The target was a riboflavin kinase from Bacillaceae, an enzyme that phosphorylates riboflavin to make FMN. The site in question took in a helix, several strands and the neighbouring loops, with a mixture of hydrophobic and charged side chains.

Target sequence, possibly a single domain of the protein: MTNEQDIQLLHNEQVIRGEVVHGMKAGRKLGFPTANLDQSPGELENGVYGVYVRVNDQIHEGVMNIGVKPTFGSEFKRMIEVHLLEYTGDLYGKVIDCEFVFKIRDERRFPSFEFLTRQIKEDVQYANEAFHYISVQKGSEHQAQRVS

Starting minibinder, 76 residues long: FAIYSPEAVEELRKKLEEKGVNTDLSESEMQVILYAIYDIYDELGLSEEEAEEAIAELLKGKSVEEIRELIRKYME

The two are predicted to dock like this:
Amino acid sequence: MTNEQDIQLLHNEQVIRGEVVHGMKAGRKLGFPTANLDQSPGELENGVYGVYVRVNDQIHEGVMNIGVKPTFGSEFKRMIEVHLLEYTGDLYGKVIDCEFVFKIRDERRFPSFEFLTRQIKEDVQYANEAFHYISVQKGSEHQAQRVS
Amino acid sequence: FAIYSPEAVEELRKKLEEKGVNTDLSESEMQVILYAIYDIYDELGLSEEEAEEAIAELLKGKSVEEIRELIRKYME
Repeated sequence: MTNEQDIQLLHNEQVIRGEVVHGMKAGRKLGFPTANLDQSPGELENGVYGVYVRVNDQIHEGVMNIGVKPTFGSEFKRMIEVHLLEYTGDLYGKVIDCEFVFKIRDERRFPSFEFLTRQIKEDVQYANEAFHYISVQKGSEHQAQRVS
Repeated sequence: FAIYSPEAVEELRKKLEEKGVNTDLSESEMQVILYAIYDIYDELGLSEEEAEEAIAELLKGKSVEEIRELIRKYME
């Protein structure tokens, strides 16, 4: 992420809700387990997003991918995958709410697993920095209100 | 988080054909095989080459219909 980060904040406070279903367990060894949502993206644009995720009445920061994946019958289908940045619990079978906060990037095709894993690490780093910036801005707003 | 490029898919198709696999499969089906190779690489700590060989041995000598059935079970 560059020093002058332009965060693409999303202004509509859009929320998508779904049950976490088993996906492939890819990414566990790389420290990037994902939760597949049993929910259609609908008209949401494909891409990678920073999200707030509500699980058991607690809010976590996450990265969401909306993109195409292969399906049975030689077709591709748009799917939603979510990774929580600092969460170690099992999400399988839980219903979660994902609130869109910012866009990280457009959907991309990768020439190999190594390029995919490199991009995922960059996405996580971008998201951590963006969420931190947003947290600092909220802290500054609270301090200003106290003084006033 | 993504699908793989057409170049990556076609490279795998060539490698599998060289190893005796019937690759008369759609891009979608080839993508699933590529995911399976990377799952093995990620889960078991095998090299990409070792994972490719393991999948090739599993698919070698099978008909396209048999391969599609394996793909269905993998995606289950």

All structures and binding effects described here were predicted by computation, and none was measured at the bench. Every mutant was built on the best binder so far, called the parent sequence.

The first mutant, I3Q/E27Q/Y41P, altered the binder's N-terminal loop and helix 2. The starting design had no reliable docking position, so the old residues had no assignable contacts. Predicted binding went down, and the mutant was no easier to place. Proline may have disturbed the helix, but its effect was not separated from the others.

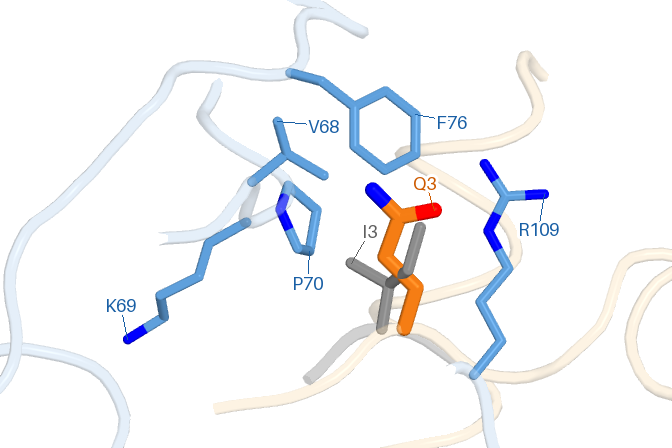
Binder replacement I3Q, with the old side chain in gray, the new one in orange, and target Val68, Pro70, Phe76 and Arg109 in blue. These views use one predicted model apiece and draw its polar contacts as dashes; the discussion ignores those that don't recur across predictions.

S5Y/V32K/D42V changed the same loop and helix, again at residues with no known partners. Per the model, it probably impaired recognition of the target. No dependable complex emerged to explain why, and the starting design remained the parent sequence.

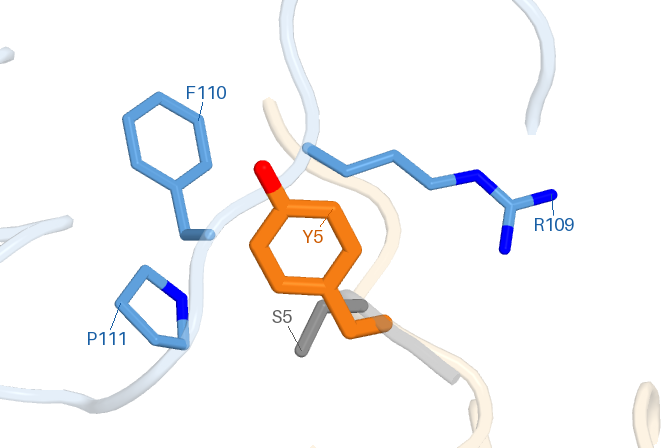
Binder replacement S5Y beside target Arg109, Phe110 and Pro111.

Y38F removed the hydroxyl from a helix 2 tyrosine whose contacts were likewise undefined. Introducing it greatly increased predicted affinity, and it was carried forward. The binder now adopted a well-defined pose, with its Phe38 against target Ala26, Leu30, Phe113 and Leu116. This greasy patch probably suited a bare ring better than a hydroxyl, which is costly to bury without a hydrogen-bonding partner.

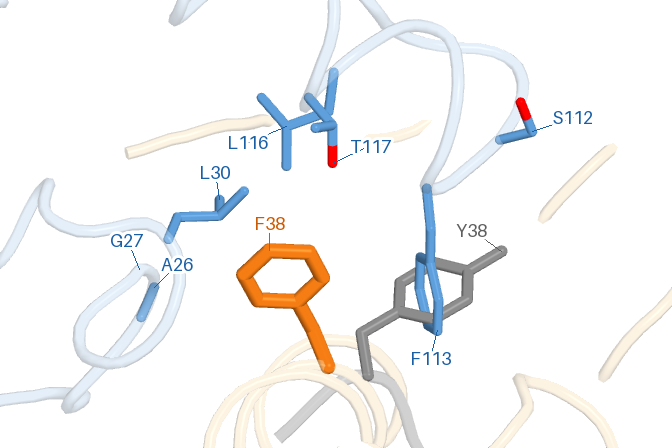
Binder replacement Y38F among target Ala26, Leu30, Phe113 and Leu116.

F38T exchanged that ring, and its seat on the hydrophobic patch, for a small polar side chain. The computed effect on binding was strongly unfavorable, and the binder could no longer be placed with confidence. Threonine was presumably too short to fill the space. Together with the tyrosine result, this suggested a need for both bulk and a nonpolar tip.

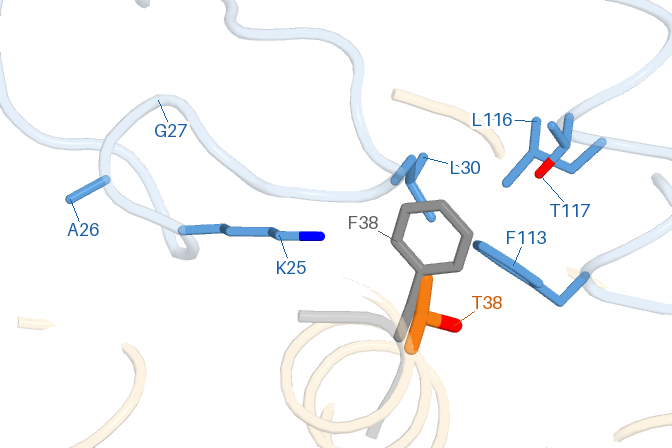
Binder replacement F38T with target Ala26, Leu30, Phe113 and Leu116.

One turn along helix 2, D42N replaced an aspartate that lay against target Lys29 and Leu30 and hydrogen-bonded to their backbone. Following this replacement, the binder was expected to bind far less tightly, and it lost its defined pose. Asparagine is nearly the same size, so the charge probably mattered: a carboxylate suits backbone amides, and this target loop also carried the basic Arg28 and Lys29.

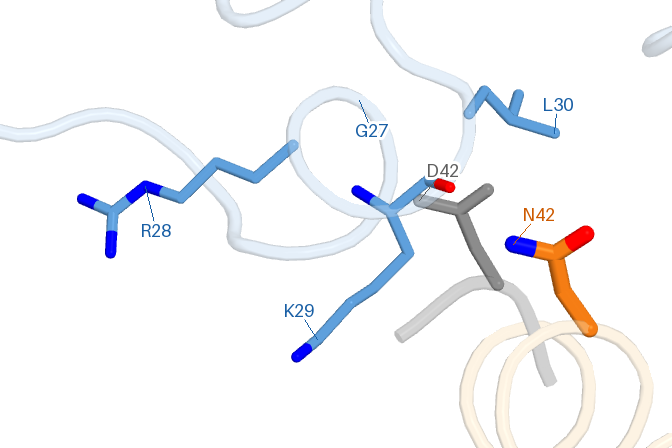
Binder replacement D42N beside target Gly27, Arg28, Lys29 and Leu30.

E27Y/Y74M changed binder Glu27 in helix 2, which rested on target Phe76 and formed a salt bridge with target Arg109, and binder Tyr74 in helix 4, which only grazed target Lys25. Predicted binding fell sharply, leaving no trustworthy pose. Loss of the salt bridge seemed the likelier cause, although neither replacement was tested alone.

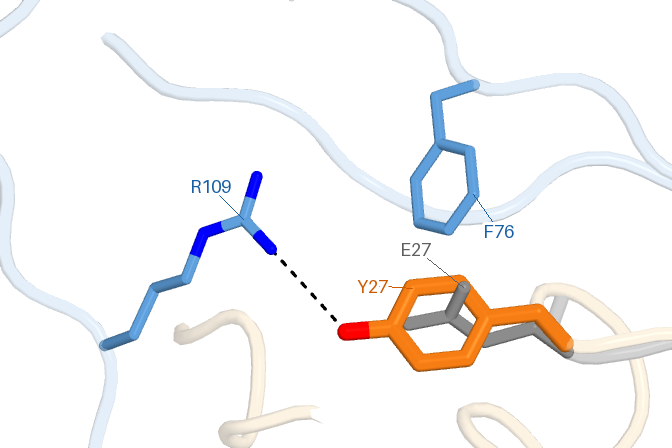
Binder replacement E27Y with target Phe76 and Arg109.

In the N-terminal loop, S5N replaced a serine whose backbone hydrogen-bonded to that of target Phe110. The model indicated that this probably impaired recognition, so serine stayed. The asparagine kept the backbone bond and added packing against target Phe110 and Pro111. Elsewhere, binder Ser26 gained a hydrogen bond to target Ser74, while binder Ser28 lost touch with target Glu75. These contacts did not explain the decline.

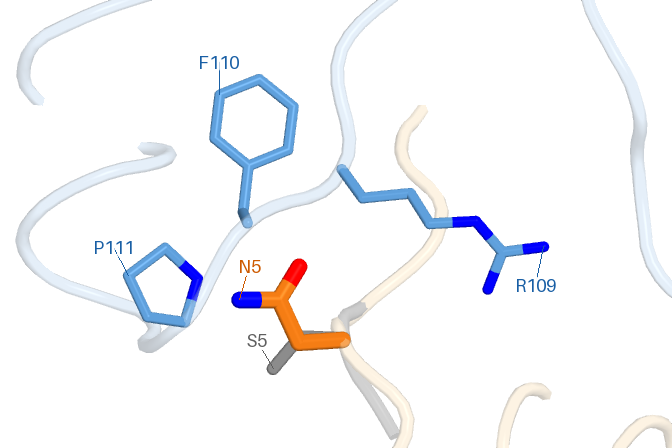
Binder replacement S5N next to target Arg109, Phe110 and Pro111.

Y4F took the hydroxyl off the adjacent loop residue, which sat against target Phe110, Phe113 and Leu116 and hydrogen-bonded through its backbone to target Arg109. Introducing it increased modelled affinity, and it joined the parent sequence. Binder Phe4 kept all these contacts, while binder Phe1 shifted its packing from target Phe32, Thr34 and Asn65 to Lys69 and Pro70, gaining a backbone hydrogen bond to target Asn65. A nonpolar ring probably suited the hydrophobic surroundings better, though the shifted terminus may also have helped.

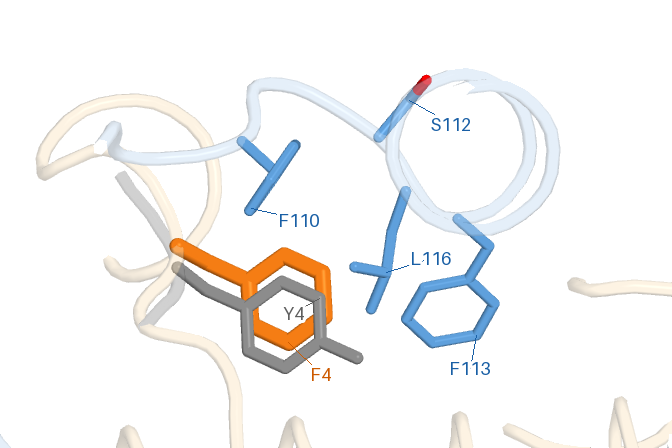
Binder replacement Y4F among target Phe110, Ser112, Phe113 and Leu116.

S5T/I37A revisited the serine bonded to target Phe110 and shortened a helix 2 isoleucine that touched target Phe113. The predicted effect was favorable, and both replacements were kept. Binder Thr5 held the backbone bond and lay against target Arg109, Phe110 and Pro111. Binder Ala37 still touched target Phe113, whose backbone gained a hydrogen bond from binder Glu48. Alanine may have allowed a closer fit, but the credit could not be divided, and asparagine had added similar packing at position 5 without benefit.

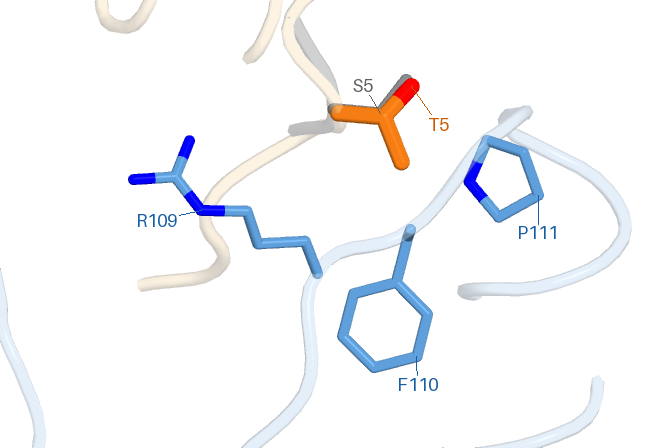
Binder replacement S5T alongside target Arg109, Phe110 and Pro111.

I3Q was then made alone. The loop isoleucine contacted target Val68, Pro70, Phe76 and Arg109 and paired its backbone with that of target Phe110. Following the replacement, the binder was expected to bind about as tightly as the parent sequence, which was retained. Glutamine kept the backbone pairing but traded the Val68 and Pro70 contacts for a hydrogen bond to target Arg109. Binder Phe4 lost its own bond to that arginine, and binder Glu43 gained a salt bridge with target Arg28, so gains and losses may have cancelled.

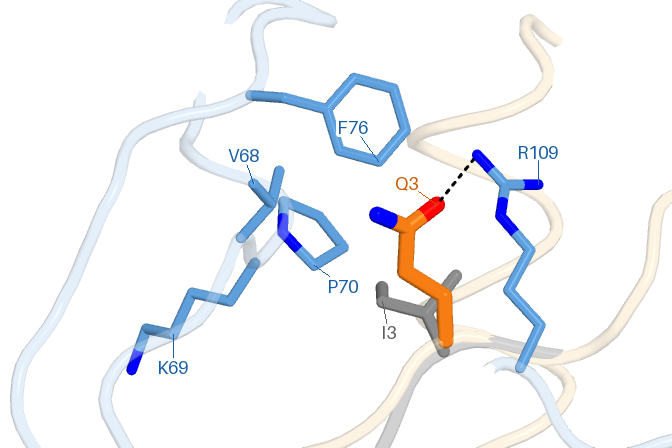
Binder replacement I3Q with target Val68, Pro70, Phe76 and Arg109.

S28A/E29H/E48Q spanned helices 2 and 3. Binder Ser28 touched target Ser74 and Phe76 and hydrogen-bonded to the backbone of target Glu75, while binder Glu29 had no lasting partner. Binder Glu48 lay against target Ser112 and Phe113, bonding to the latter's backbone. Predicted binding went up, and this mutant became the parent sequence.

Binder Ala28 nestled against target Pro70, Ser74 and Phe76, and binder His29 hydrogen-bonded to target Ser74 and the backbone of target Phe72. Binder Gln48 preserved the interactions with target Phe113. Binder Asp42 also gained a bond to the backbone of target Arg28, though binder Ile3 lost contact with target Pro70. The new hydrogen bonds, or less negative charge near target Glu75, could have helped, but no replacement was isolated.

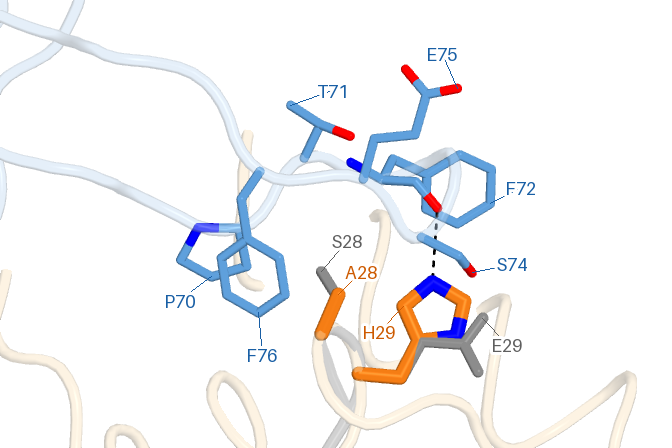
Binder replacements S28A/E29H beside target Pro70, Phe72, Ser74, Glu75 and Phe76.

P6D/D42E/G45E changed a helix 1 proline that brushed target Arg109, the aspartate now bonded to the backbone of target Arg28 and Lys29, and a loop glycine with no steady contact. The computed effect was essentially null, and none was kept. Binder Asp6 formed a salt bridge with target Arg109 as binder Phe4 lost its bond there. Binder Glu42 gave up the backbone bonds to touch target Leu30 and hydrogen-bond to target Thr117. Binder Glu45 stayed free, and binder Glu52 reached target Phe113. The result fitted a preference for negative charge at position 42, although compensation by the other replacements was possible.

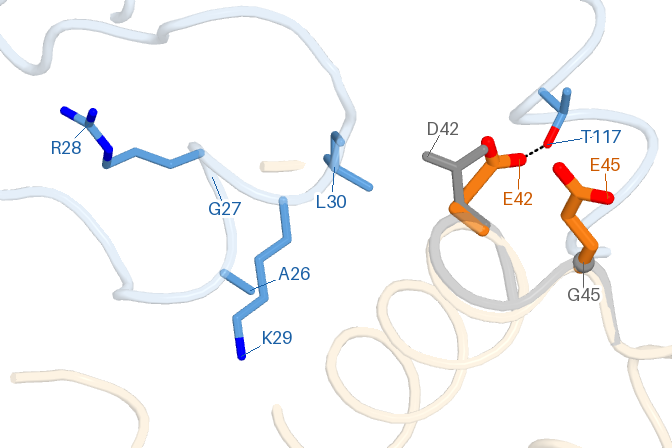
Binder replacements D42E/G45E with target Arg28, Lys29, Leu30 and Thr117.

At the end of helix 2, E43M/L44V replaced a glutamate resting on target Arg28 and a leucine with no persistent target contact. Per the model, recognition was probably left intact, and the parent sequence stood. Binder Met43 rested on the same arginine and binder Val44 remained unengaged, suggesting that this contact did not depend on charge.

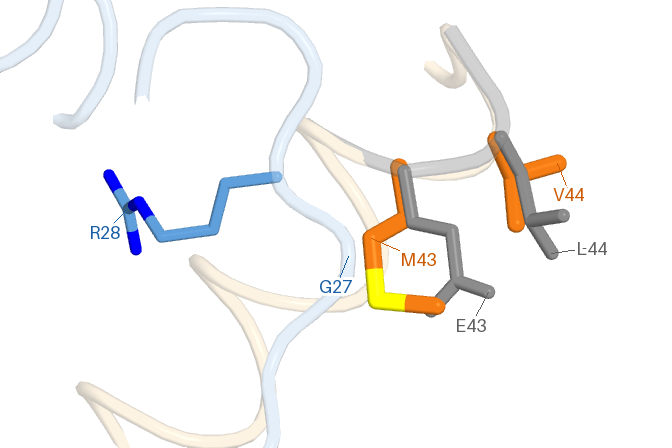
Binder replacements E43M/L44V near target Gly27 and Arg28.

A8I/E76Q altered a helix 1 alanine touching target Pro111 and the C-terminal glutamate, whose backbone hydrogen-bonded to target His22. Introducing the pair left predicted affinity about unchanged, and it was not adopted. Binder Ile8 still met target Pro111, while binder Gln76 only skimmed target His22. Hydrogen bonds from binder His29 to target Ser74 and from binder Asp42 to target Arg28 also disappeared, apparently at little net cost.

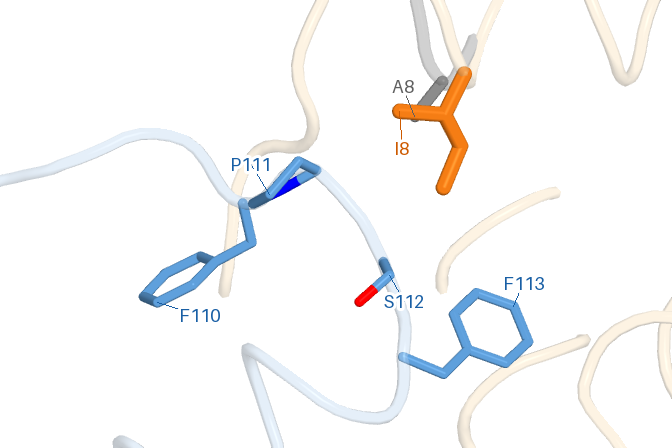
Binder replacement A8I beside target Phe110, Pro111, Ser112 and Phe113.

In F1M/I3L/H29E, the outgoing phenylalanine lay against target Met24, Lys69 and Pro70, with a backbone bond to target Glu81. The isoleucine touched target Val68, Phe76 and Arg109, and the histidine bonded to target Phe72 and Ser74. Following these replacements, the binder was expected to hold about as tightly as before, so the parent sequence stayed. Binder Met1 lost the packing but made backbone bonds to target Lys69 and Glu81, and binder Leu3 reproduced the isoleucine's contacts. Binder Glu29 kept only the bond to target Ser74, and binder Ala28 left target Pro70. That glutamate could return argued against crediting the earlier gain to histidine or its charge difference alone.

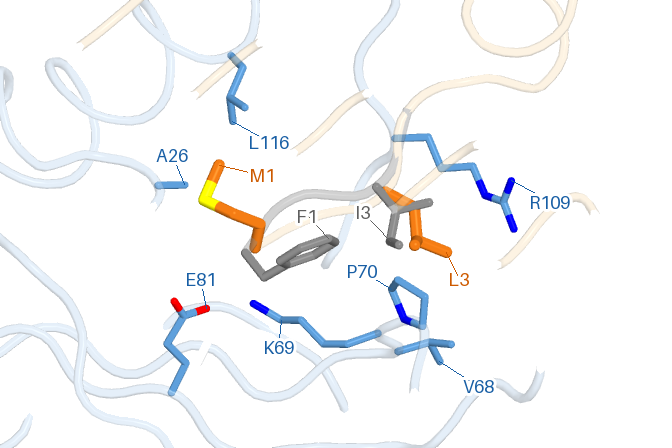
Binder replacements F1M/I3L with target Val68, Lys69, Pro70, Glu81 and Arg109.

E43D shortened the helix 2 glutamate that leaned on target Arg28. Predicted binding more or less stayed put, and glutamate was retained. Binder Asp43 made only glancing contact with target Lys25 and Lys29, while binder Phe1 lost target Met24 and binder Asp42 lost its bond to target Arg28. As with methionine, the likely reading was that position 43 contributed little.

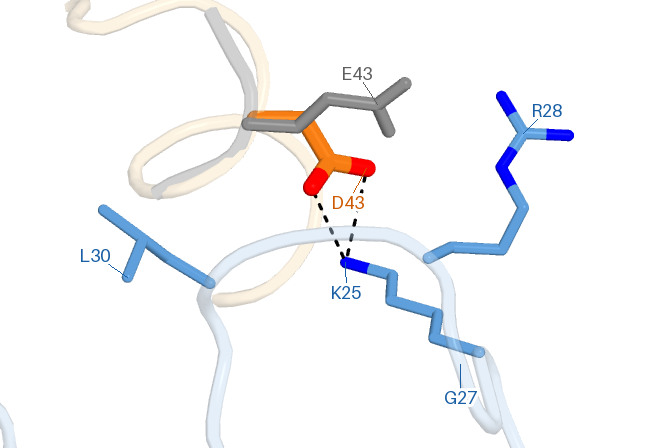
Binder replacement E43D near target Lys25, Gly27, Arg28 and Leu30.

I3L alone changed the branching of the side chain facing target Val68, Phe76 and Arg109. According to the model, it probably left recognition intact, and it was not carried forward. Leucine kept those contacts and the backbone pairing with target Phe110, although binder Asp42 again lost its bond to target Arg28. Since glutamine had also been tolerated, the backbone probably mattered more here than the side chain.

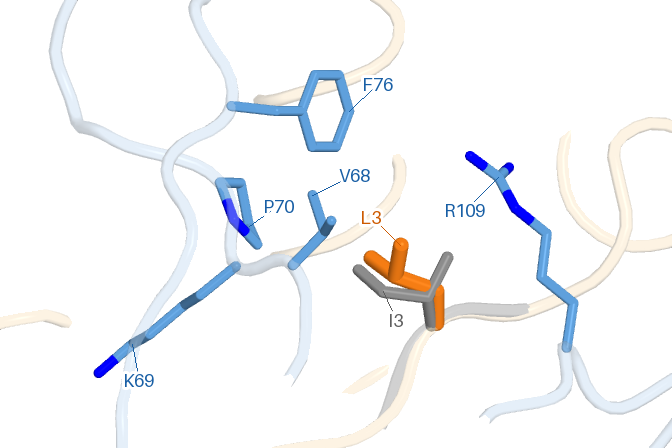
Binder replacement I3L among target Val68, Pro70, Phe76 and Arg109.

F1M alone removed the terminal ring from target Met24, Lys69 and Pro70. Introducing it left computed affinity essentially unchanged, so phenylalanine stayed. Binder Met1 touched target Pro70 and made backbone bonds to target Lys69 and Glu81, while binder Ile3 and Gln31 also reached that proline. Small rearrangements seemed able to make up for the ring.

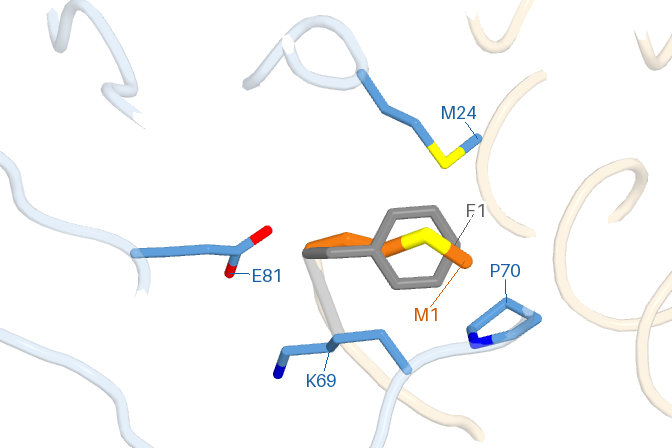
Binder replacement F1M with target Met24, Lys69, Pro70 and Glu81.

The best design overall carried Y4F/S5T/S28A/E29H/I37A/Y38F/E48Q. It was predicted to bind far better than the starting design, with a confidently modelled interface.

Its sequence was: FAIFTPEAVEELRKKLEEKGVNTDLSEAHMQVILYAAFDIYDELGLSQEEAEEAIAELLKGKSVEEIRELIRKYME

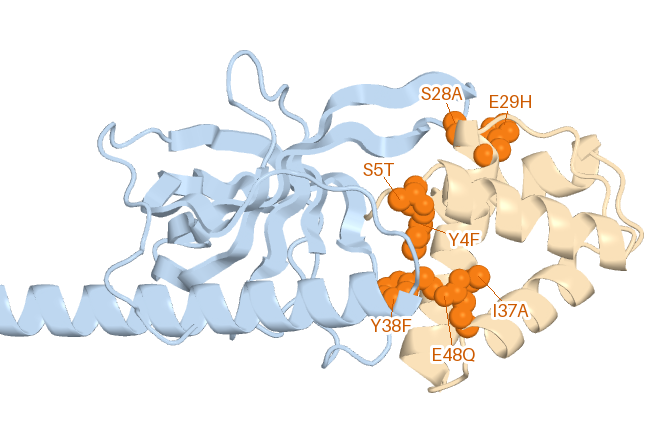
The whole final complex, with the target in pale blue, the binder in pale orange and the side chains that differ from the start as orange spheres.

Above all, the predictions favored nonpolar rings against the target surface around Phe113 and Leu116. Phenylalanine beat tyrosine at binder positions 38 and 4, with the larger gain at 38. They also favored a carboxylate at binder position 42, by the target's Arg28 to Leu30 loop, and probably glutamate at position 27, opposite target Arg109. The backbones of binder positions 3 and 5 paired consistently with target Phe110. Binder Thr5 with Ala37, and Ala28 with His29 and Gln48, were favored only as groups.

Binder positions 1, 3 and 43 accepted other side chains with little predicted effect, and extra contacts did not reliably bring improvement. The choices the predictions argued against were a hydroxyl on either key ring, a small polar residue at 38, a neutral amide at 42, asparagine at 5 and, less certainly, loss of the acid at 27.